Mutating an antibody Fv against a circovirus Rep endonuclease domain

The target was the endonuclease domain of the replication-associated protein (Rep) of canary circovirus.

Target sequence: AAAAKRWCFTLNNYTAEEEAKVRALLPGEFHFAICGKERGEQGTPHLQGFLHFKKKQRLSALKKLLARAHWEKARGSDHDNEEYCSKENDVILTIGEP

Starting Fv, numbered sequentially along each chain: VH: EVQLVQSGAEVKKPGESLKISCKGSGYSFSFYEYGWVRQMPGKGLEWMGIIDLYDSVIRYSPSFQGQVTISADKSITTAYLQWSSLKASDTAMYYCARRPPFMFSRELHWGQGTLVTVSS VL: DIVMTQTPLSSPVTLGQPASISCRSSQSVEKNFGYSSLYWLQQRPGQPPRLLIYEARYRYSGVPDRFSGSGAGTDFTLKISRVEAEDVGVYYCMQVLGLPFTFGGGTKVEIK

This is the structural model for those sequences.
């Protein structure tokens, strides 16, 4: 699988352990990172995240971080992803700037 | 709330050109994918094509390739569907739909529809 | 093209009774970790479609819990546990795994 620096993820029905893994991400690894909690009105709770790494990562590395998350190579700018991941105003991770 | 506002109903004759619009939310317009969906009277939904505004890639359903043109103007946050020469069989409701550029997106927002009537 | 086949075409239902709608795809709409790229949509009379269920099984914001989705791979089901008058309309499945995106033919739910 191709490596990339910018990834987005969604994790449905996240556990406290999975949330803690996100909160524990190391600032030195990223140009920018953001993750929000989302649920909407009585919807499925999930994490919505965007990671812009300093070094290219493969999907296999991301699976070690959050095995149950759906990972995709990111589209859009860092600013677009900041807006998308913060849209429900419950941000649990912010590293760096977009 | 997310709003997609489409241009108003159109009554046209065969052979005329037409361009209908779908105006999206201001910020982050270029992040999303914008699709067009046809619904002929009394029929189901048909996906016509999609424009990905981040890389400006347009992809058409084979049934609509060469029949319509999809485009966008980022400066006014608007996506378009256009015919160079309308046919009576183009009479239908046309919807735009917006989703984030994810295979497993949890969102799909729809415009109110634009009724296009083509008759002599 | 991924062909989506819905059954039944019409589902007349007594108020308060369940309804069940089936959608079968011509090939798997799953990718990565078993997630299904499948939406369920509702179109009430005279209205645009609206999203009910994403990833085959998760309710979109504001969708009542009487709606549920299930299935994997090529076979999917939308259930309405107790049909209400406001549930009258046409329901579509839609795959978004591969271009062109495709819809099922629709299932009309109506009160008998």
């Amino acid at each position: 699988a191709a490596a990339a620096k910018r990834w987005c993820f969604t994790l449905n029905n996240y556990t406290a352990e999975e949330e803690a893994k996100v909160r524990a991400l190391l600032p030195g690894e990223f140009h920018f990172a953001i993750c929000g909690k989302e649920r909407g009105e009585q919807g499925t709770p999930h994490l919505q995240g965007f990671l812009h790494f300093k070094k290219k990562q493969r999907l296999s590395a991301l699976k070690k971080l959050l095995a149950r998350a759906h990972w995709e190579k990111a589209r859009g700018s860092d600013h677009d992803n900041e807006e998308y991941c913060s849209k429900e105003n419950d941000v649990i991770l912010t590293i760096g700037e977009p | 709330e997310v709003q997609l506002v489409q241009s108003g109903a159109e009554v046209k004759k065969p052979g005329e050109s037409l361009k209908i619009s779908c105006k999206g939310s201001g910020y982050s317009f270029s992040f999303y994918e914008y699709g067009w969906v046809r619904q002929m009277p009394g029929k189901g939904l048909e996906w016509m094509g999609i424009i990905d505004l981040y890389d400006s890639v347009i992809r058409y359903s084979p049934s609509f390739q060469g029949q319509v043109t999809i485009s966008a103007d980022k400066s006014i946050t608007t996506a378009y569907l256009q015919w160079s020469s309308l046919k009576a069989s183009d009479t239908a409701m046309y919807y735009c739909a917006r989703r984030p550029p994810f295979m497993f997106s949890r969102e799909l927002h729809w415009g109110q529809g634009t009724l296009v009537t083509v008759s002599s | 093209d991924i062909v989506m086949t819905q059954t039944p075409l019409s589902s007349p239902v007594t108020l308060g009774q369940p309804a069940s709608i089936s959608c079968r795809s011509s090939q798997s709409v799953e990718k990565n970790f078993g997630y299904s790229s499948l939406y369920w949509l509702q179109q009430r009379p005279g209205q645009p479609p609206r999203l009910l269920i994403y990833e085959a099984r998760y309710r979109y914001s504001g969708v009542p819990d009487r709606f549920s989705g299930s299935g994997a791979g090529t076979d999917f089901t939308l259930k309405i546990s107790r049909v209400e008058a406001e549930d009258v309309g046409v329901y579509y499945c839609m795959q978004v795994l591969g271009l062109p995106f495709t819809f099922g033919g629709g299932t009309k739910v109506e009160i008998k």

All structures and mutational effects described here came from computation, and none was measured in an experiment.

The first design carried heavy F31V/F102K, and computed binding fell sharply from that of the starting Fv, its parent. Heavy F31 in CDR-H1 had rested against target R75, G76, D80 and Y84, and heavy F102 in CDR-H3 against target C8 and Y84. The mutant could not be placed reliably. Losing aromatic packing around target Y84 was a plausible cause, although the mutations' effects could not be separated.

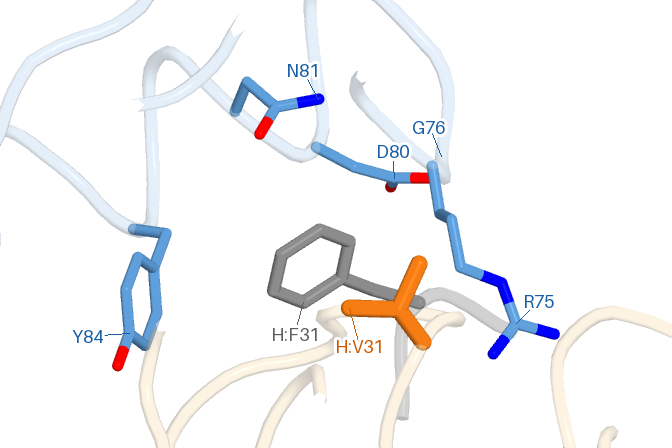
Heavy F31V beside target R75, G76, D80 and Y84, with the old side chain gray, the new one orange and target residues blue. Throughout, dashed lines are the polar contacts of just the one model drawn; some don't hold up in repeat predictions, and the text doesn't count them.

Heavy Y32V with light Y35Q was predicted to impair binding severely. In the parent, heavy Y32 lay against target Y84, while light Y35 in CDR-L1 touched target H70 and hydrogen-bonded to the backbone of target R68. No dependable complex emerged, perhaps because valine and glutamine could not replace the broad faces of the rings.

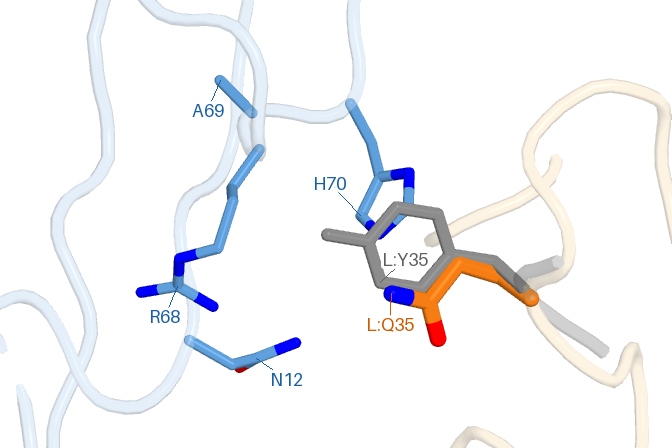
Light Y35Q near target R68, A69 and H70.

With heavy P100D/M103R and light Y58N, computed binding dropped steeply. Heavy P100 had contacted target Y84, the heavy M103 backbone had bonded to target E72, and light Y58 in CDR-L2 had covered target N12 and T44. The new binding mode was uncertain. A loosened CDR-H3, added charges or the missing ring could each have contributed.

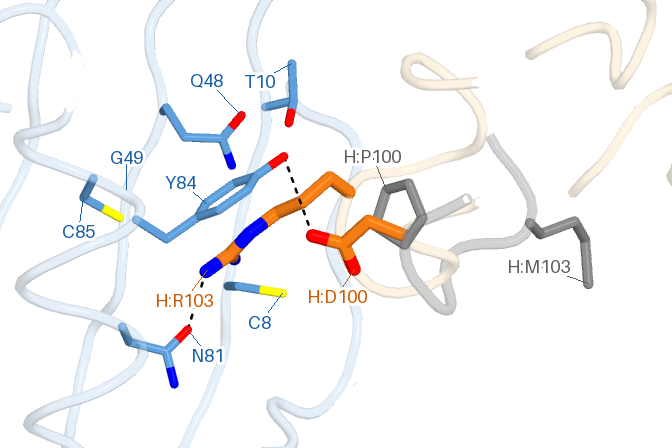
Heavy P100D/M103R near target C8, T10, Q48 and Y84, with the parent overlaid on the new pose.

Heavy S28Y/P101D brought a large loss of predicted binding. Heavy S28 in CDR-H1 had formed a hydrogen bond with target E83, and heavy P101 had leaned on target R75. Aspartate might seem a natural partner for that arginine, but there was no trustworthy structure to support such a pairing.

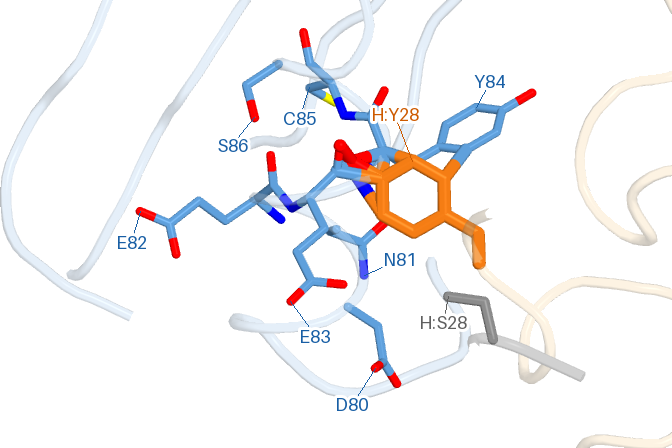
Heavy S28Y near target D80, E83 and Y84, with the parent overlaid on the new pose.

Combining heavy S28P with light E55T sent computed binding far down. The original side chains had hydrogen-bonded to target E83 and N12, respectively. Proline lacks serine's hydroxyl and threonine has less reach than glutamate, so both bonds may have been lost, but the mutant's placement was too uncertain to tell. The starting Fv remained the parent.

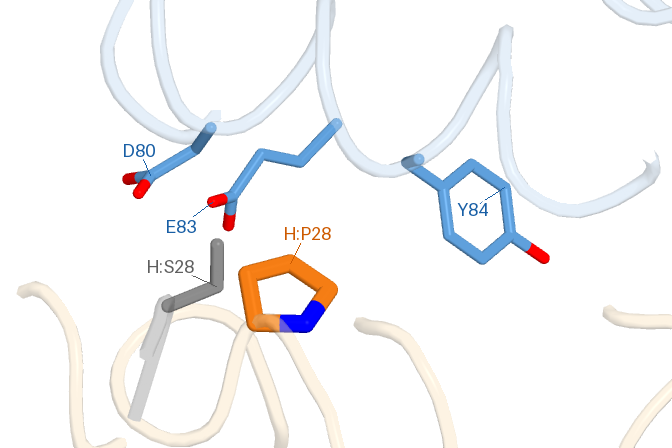
Heavy S28P beside target D80, E83 and Y84.

Heavy M103Q with light F33N/S37Y was predicted to improve binding. Heavy Q103 kept the backbone hydrogen bond to target E72. Light N33 gave up the phenylalanine's contact with target K63, and light Y37, like the serine before it, made no lasting contact. Elsewhere, heavy E107 gained a hydrogen bond to target Y84 but approached the like-charged target E38. These mixed changes did not clearly explain the gain. The design became the parent.

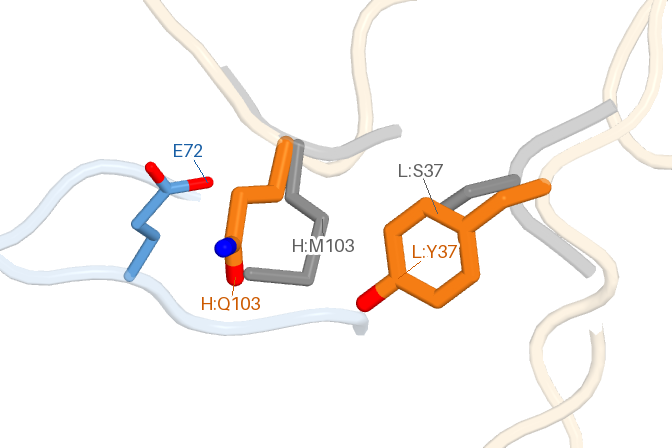
Heavy M103Q and light S37Y, shown with target E72.

On that background, heavy P101I with light Y58N greatly lowered computed binding. The proline had met target R75 and the tyrosine target N12 and T44, and no convincing pose was found for their replacements. Both positions had changed in earlier designs that lost predicted binding, but never alone, so their importance was only suggested.

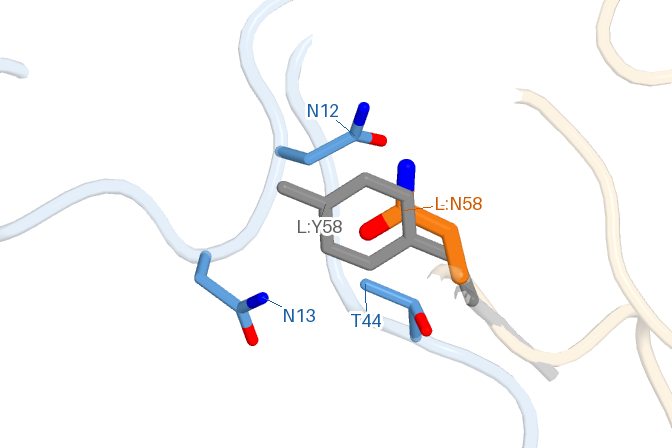
Light Y58N beside target N12, N13 and T44.

Heavy R106A with light R59H raised computed binding substantially. Heavy R106 in CDR-H3 had contacted target T10 and hydrogen-bonded to target H46, whereas alanine only grazed H46. Heavy F104 now settled against target C8, F9 and T10, although heavy E107 lost its hydrogen bond to target Y84. Light H59 preserved the backbone bonding to target T44 and added packing against target G43. Removing the arginines may have let the loops seat better, but neither mutation could be credited alone. Both were carried forward.

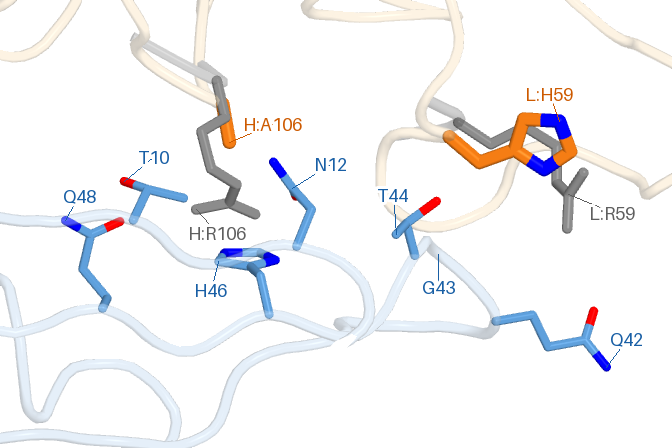
Light R59H and heavy R106A with target T10, G43, T44 and H46.

For heavy P100V/E107V with light Y58Q, the prediction was much weaker binding. In the parent, heavy P100 and E107 both touched target Y84, E107 formed a salt bridge with target K87, and light Y58 lay over target N12 and T44. The mutant had no well-defined pose. Any relief of repulsion between heavy E107 and target E38 was apparently outweighed, possibly by the lost salt bridge and packing.

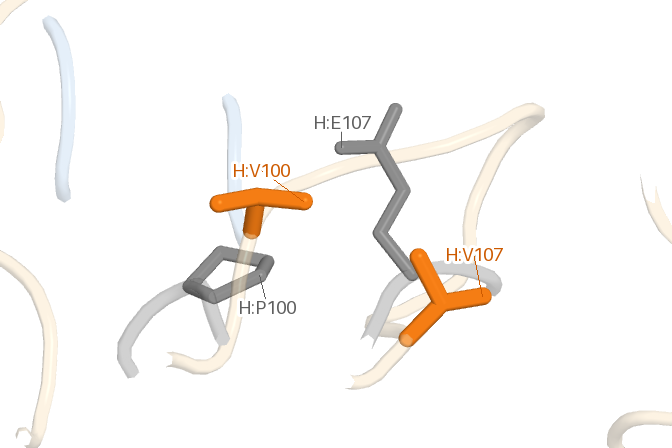
Heavy P100V/E107V, with the parent overlaid on the new pose and no target residue near enough to draw.

Computed binding went up with heavy S28R and light Y35F. Where serine had bonded only to target E83, heavy R28 stretched along target H79, D80 and E83 and formed salt bridges with the acidic pair, a likely benefit of its length and charge. Light Y35 had by now shown only packing against target H70, so its hydroxyl was probably dispensable. Phenylalanine kept that contact and added target A69. Heavy F104 regained a backbone bond to target E72 while leaving target C8 and F9. This design became the parent.

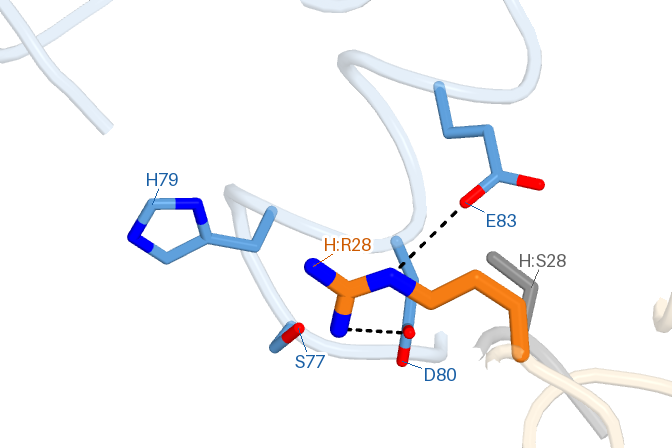
Heavy S28R beside target H79, D80 and E83.

Heavy Q103H with light F35T/E55N was predicted to impair binding greatly. Heavy Q103 had bonded to target E72 through its backbone, and light E55 had merely brushed target N12 and H70. Removal of the light F35 ring from target A69 and H70 was therefore a reasonable suspect, though the mutant gave no reliable structure in which to check it.

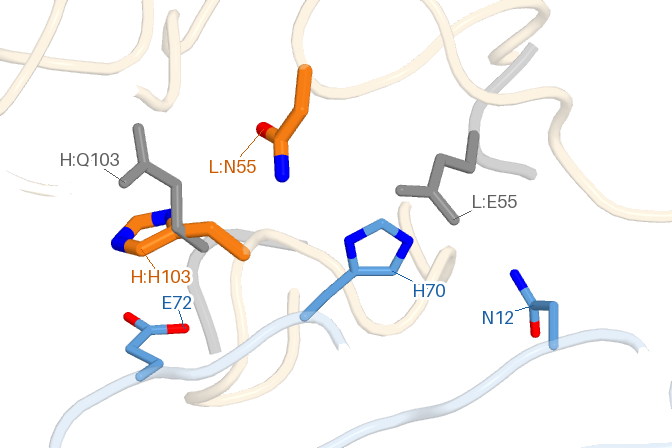
Heavy Q103H and light E55N with target N12, H70 and E72.

Heavy R28L/Q103R left computed binding far below that of the parent. Heavy L28 touched target D80, E83 and Y84 but could form no salt bridges. Heavy R103 added one to target E72, and heavy Y27 gained contacts with target H79 and D80. However, heavy Y32 lost its packing against target Y84, heavy F104 its backbone bond to target E72, and heavy E107 its packing against target K87. The new interactions evidently did not repay the losses.

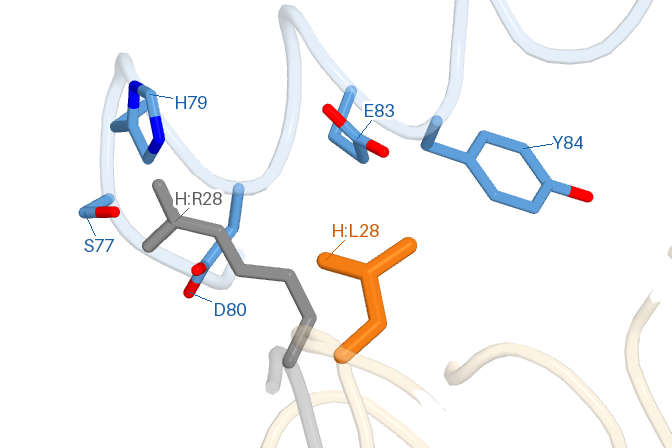
Heavy R28L near target H79, D80, E83 and Y84.

Heavy P100Y/P101Y with light Y58L also cut computed binding sharply. Each new side chain retained its predecessor's packing partners, and heavy Y101 added hydrogen bonds to the backbone of target K73 and R75. In CDR-H1, heavy F29 and S30 gained contacts, but heavy R28 lost target H79 and D80, including the D80 salt bridge. Replacing compact prolines with bulky rings may have shifted the neighboring loop. The parent was retained.

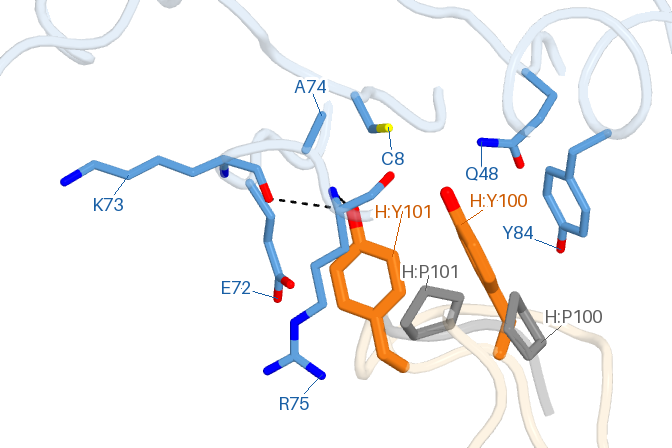
Heavy P100Y/P101Y with target K73, R75 and Y84.

Heavy F102R/A106Y with light H59Y left computed binding essentially unchanged. Heavy R102 maintained packing against target C8 and Y84, reached target E72 and hydrogen-bonded to target N81. Heavy Y106 filled space by target H46, Q48 and Y84 and bonded to target E38 and K87, while light Y59 reproduced the histidine's contacts. Heavy R28 gained other contacts but lost target H79 and its salt bridge to target D80, and heavy Y32 left target Y84. Gains and losses may have cancelled, and the mutations were not kept.

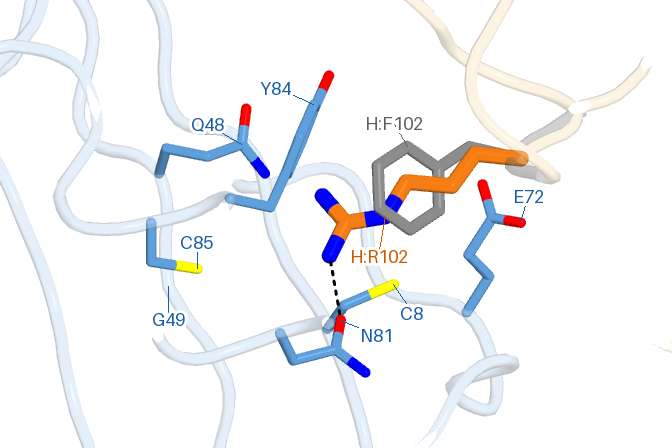
Heavy F102R among target C8, E72, N81 and Y84.

The best design overall thus carried heavy S28R/M103Q/R106A and light F33N/Y35F/S37Y/R59H. Its interface was modelled with confidence, and its predicted binding was far better than that of the starting Fv.

Final sequence: VH: EVQLVQSGAEVKKPGESLKISCKGSGYRFSFYEYGWVRQMPGKGLEWMGIIDLYDSVIRYSPSFQGQVTISADKSITTAYLQWSSLKASDTAMYYCARRPPFQFSAELHWGQGTLVTVSS VL: DIVMTQTPLSSPVTLGQPASISCRSSQSVEKNNGFSYLYWLQQRPGQPPRLLIYEARYHYSGVPDRFSGSGAGTDFTLKISRVEAEDVGVYYCMQVLGLPFTFGGGTKVEIK

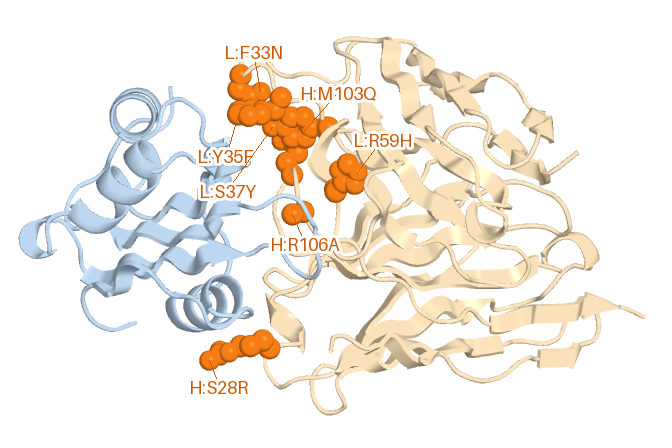
The final complex, with the target pale blue, the binder pale orange and side chains that differ from the start as orange spheres.

Taken together, the predictions favored a heavy chain that surrounded target Y84 with F31, Y32, P100 and F102, and that laid F104 against target T10 and H70 while the CDR-H3 backbone bonded to target E72. Around this packing they favored complementary charges: heavy R28 for target D80 and E83, heavy D52 and D55 for target R75, and heavy E107 for target K87. Heavy position 106 accommodated alanine or tyrosine, so small size did not appear essential, and arginine was tolerated at heavy 102 in one combination.

In the light chain, the favored design set aromatic F35 and Y37 against target H70, and Y54 and Y58 against target N12. Light H59, S61 and G62 held the target loop from G40 to T44, largely through backbone hydrogen bonds. The predictions argued against designs that replaced the heavy prolines at 100 and 101, put arginine or histidine at heavy 103, or exchanged the rings at heavy 31 and 32 or light 35 and 58 for smaller side chains. Because every mutation was made alongside others, these preferences were firmer for combinations than for any single position.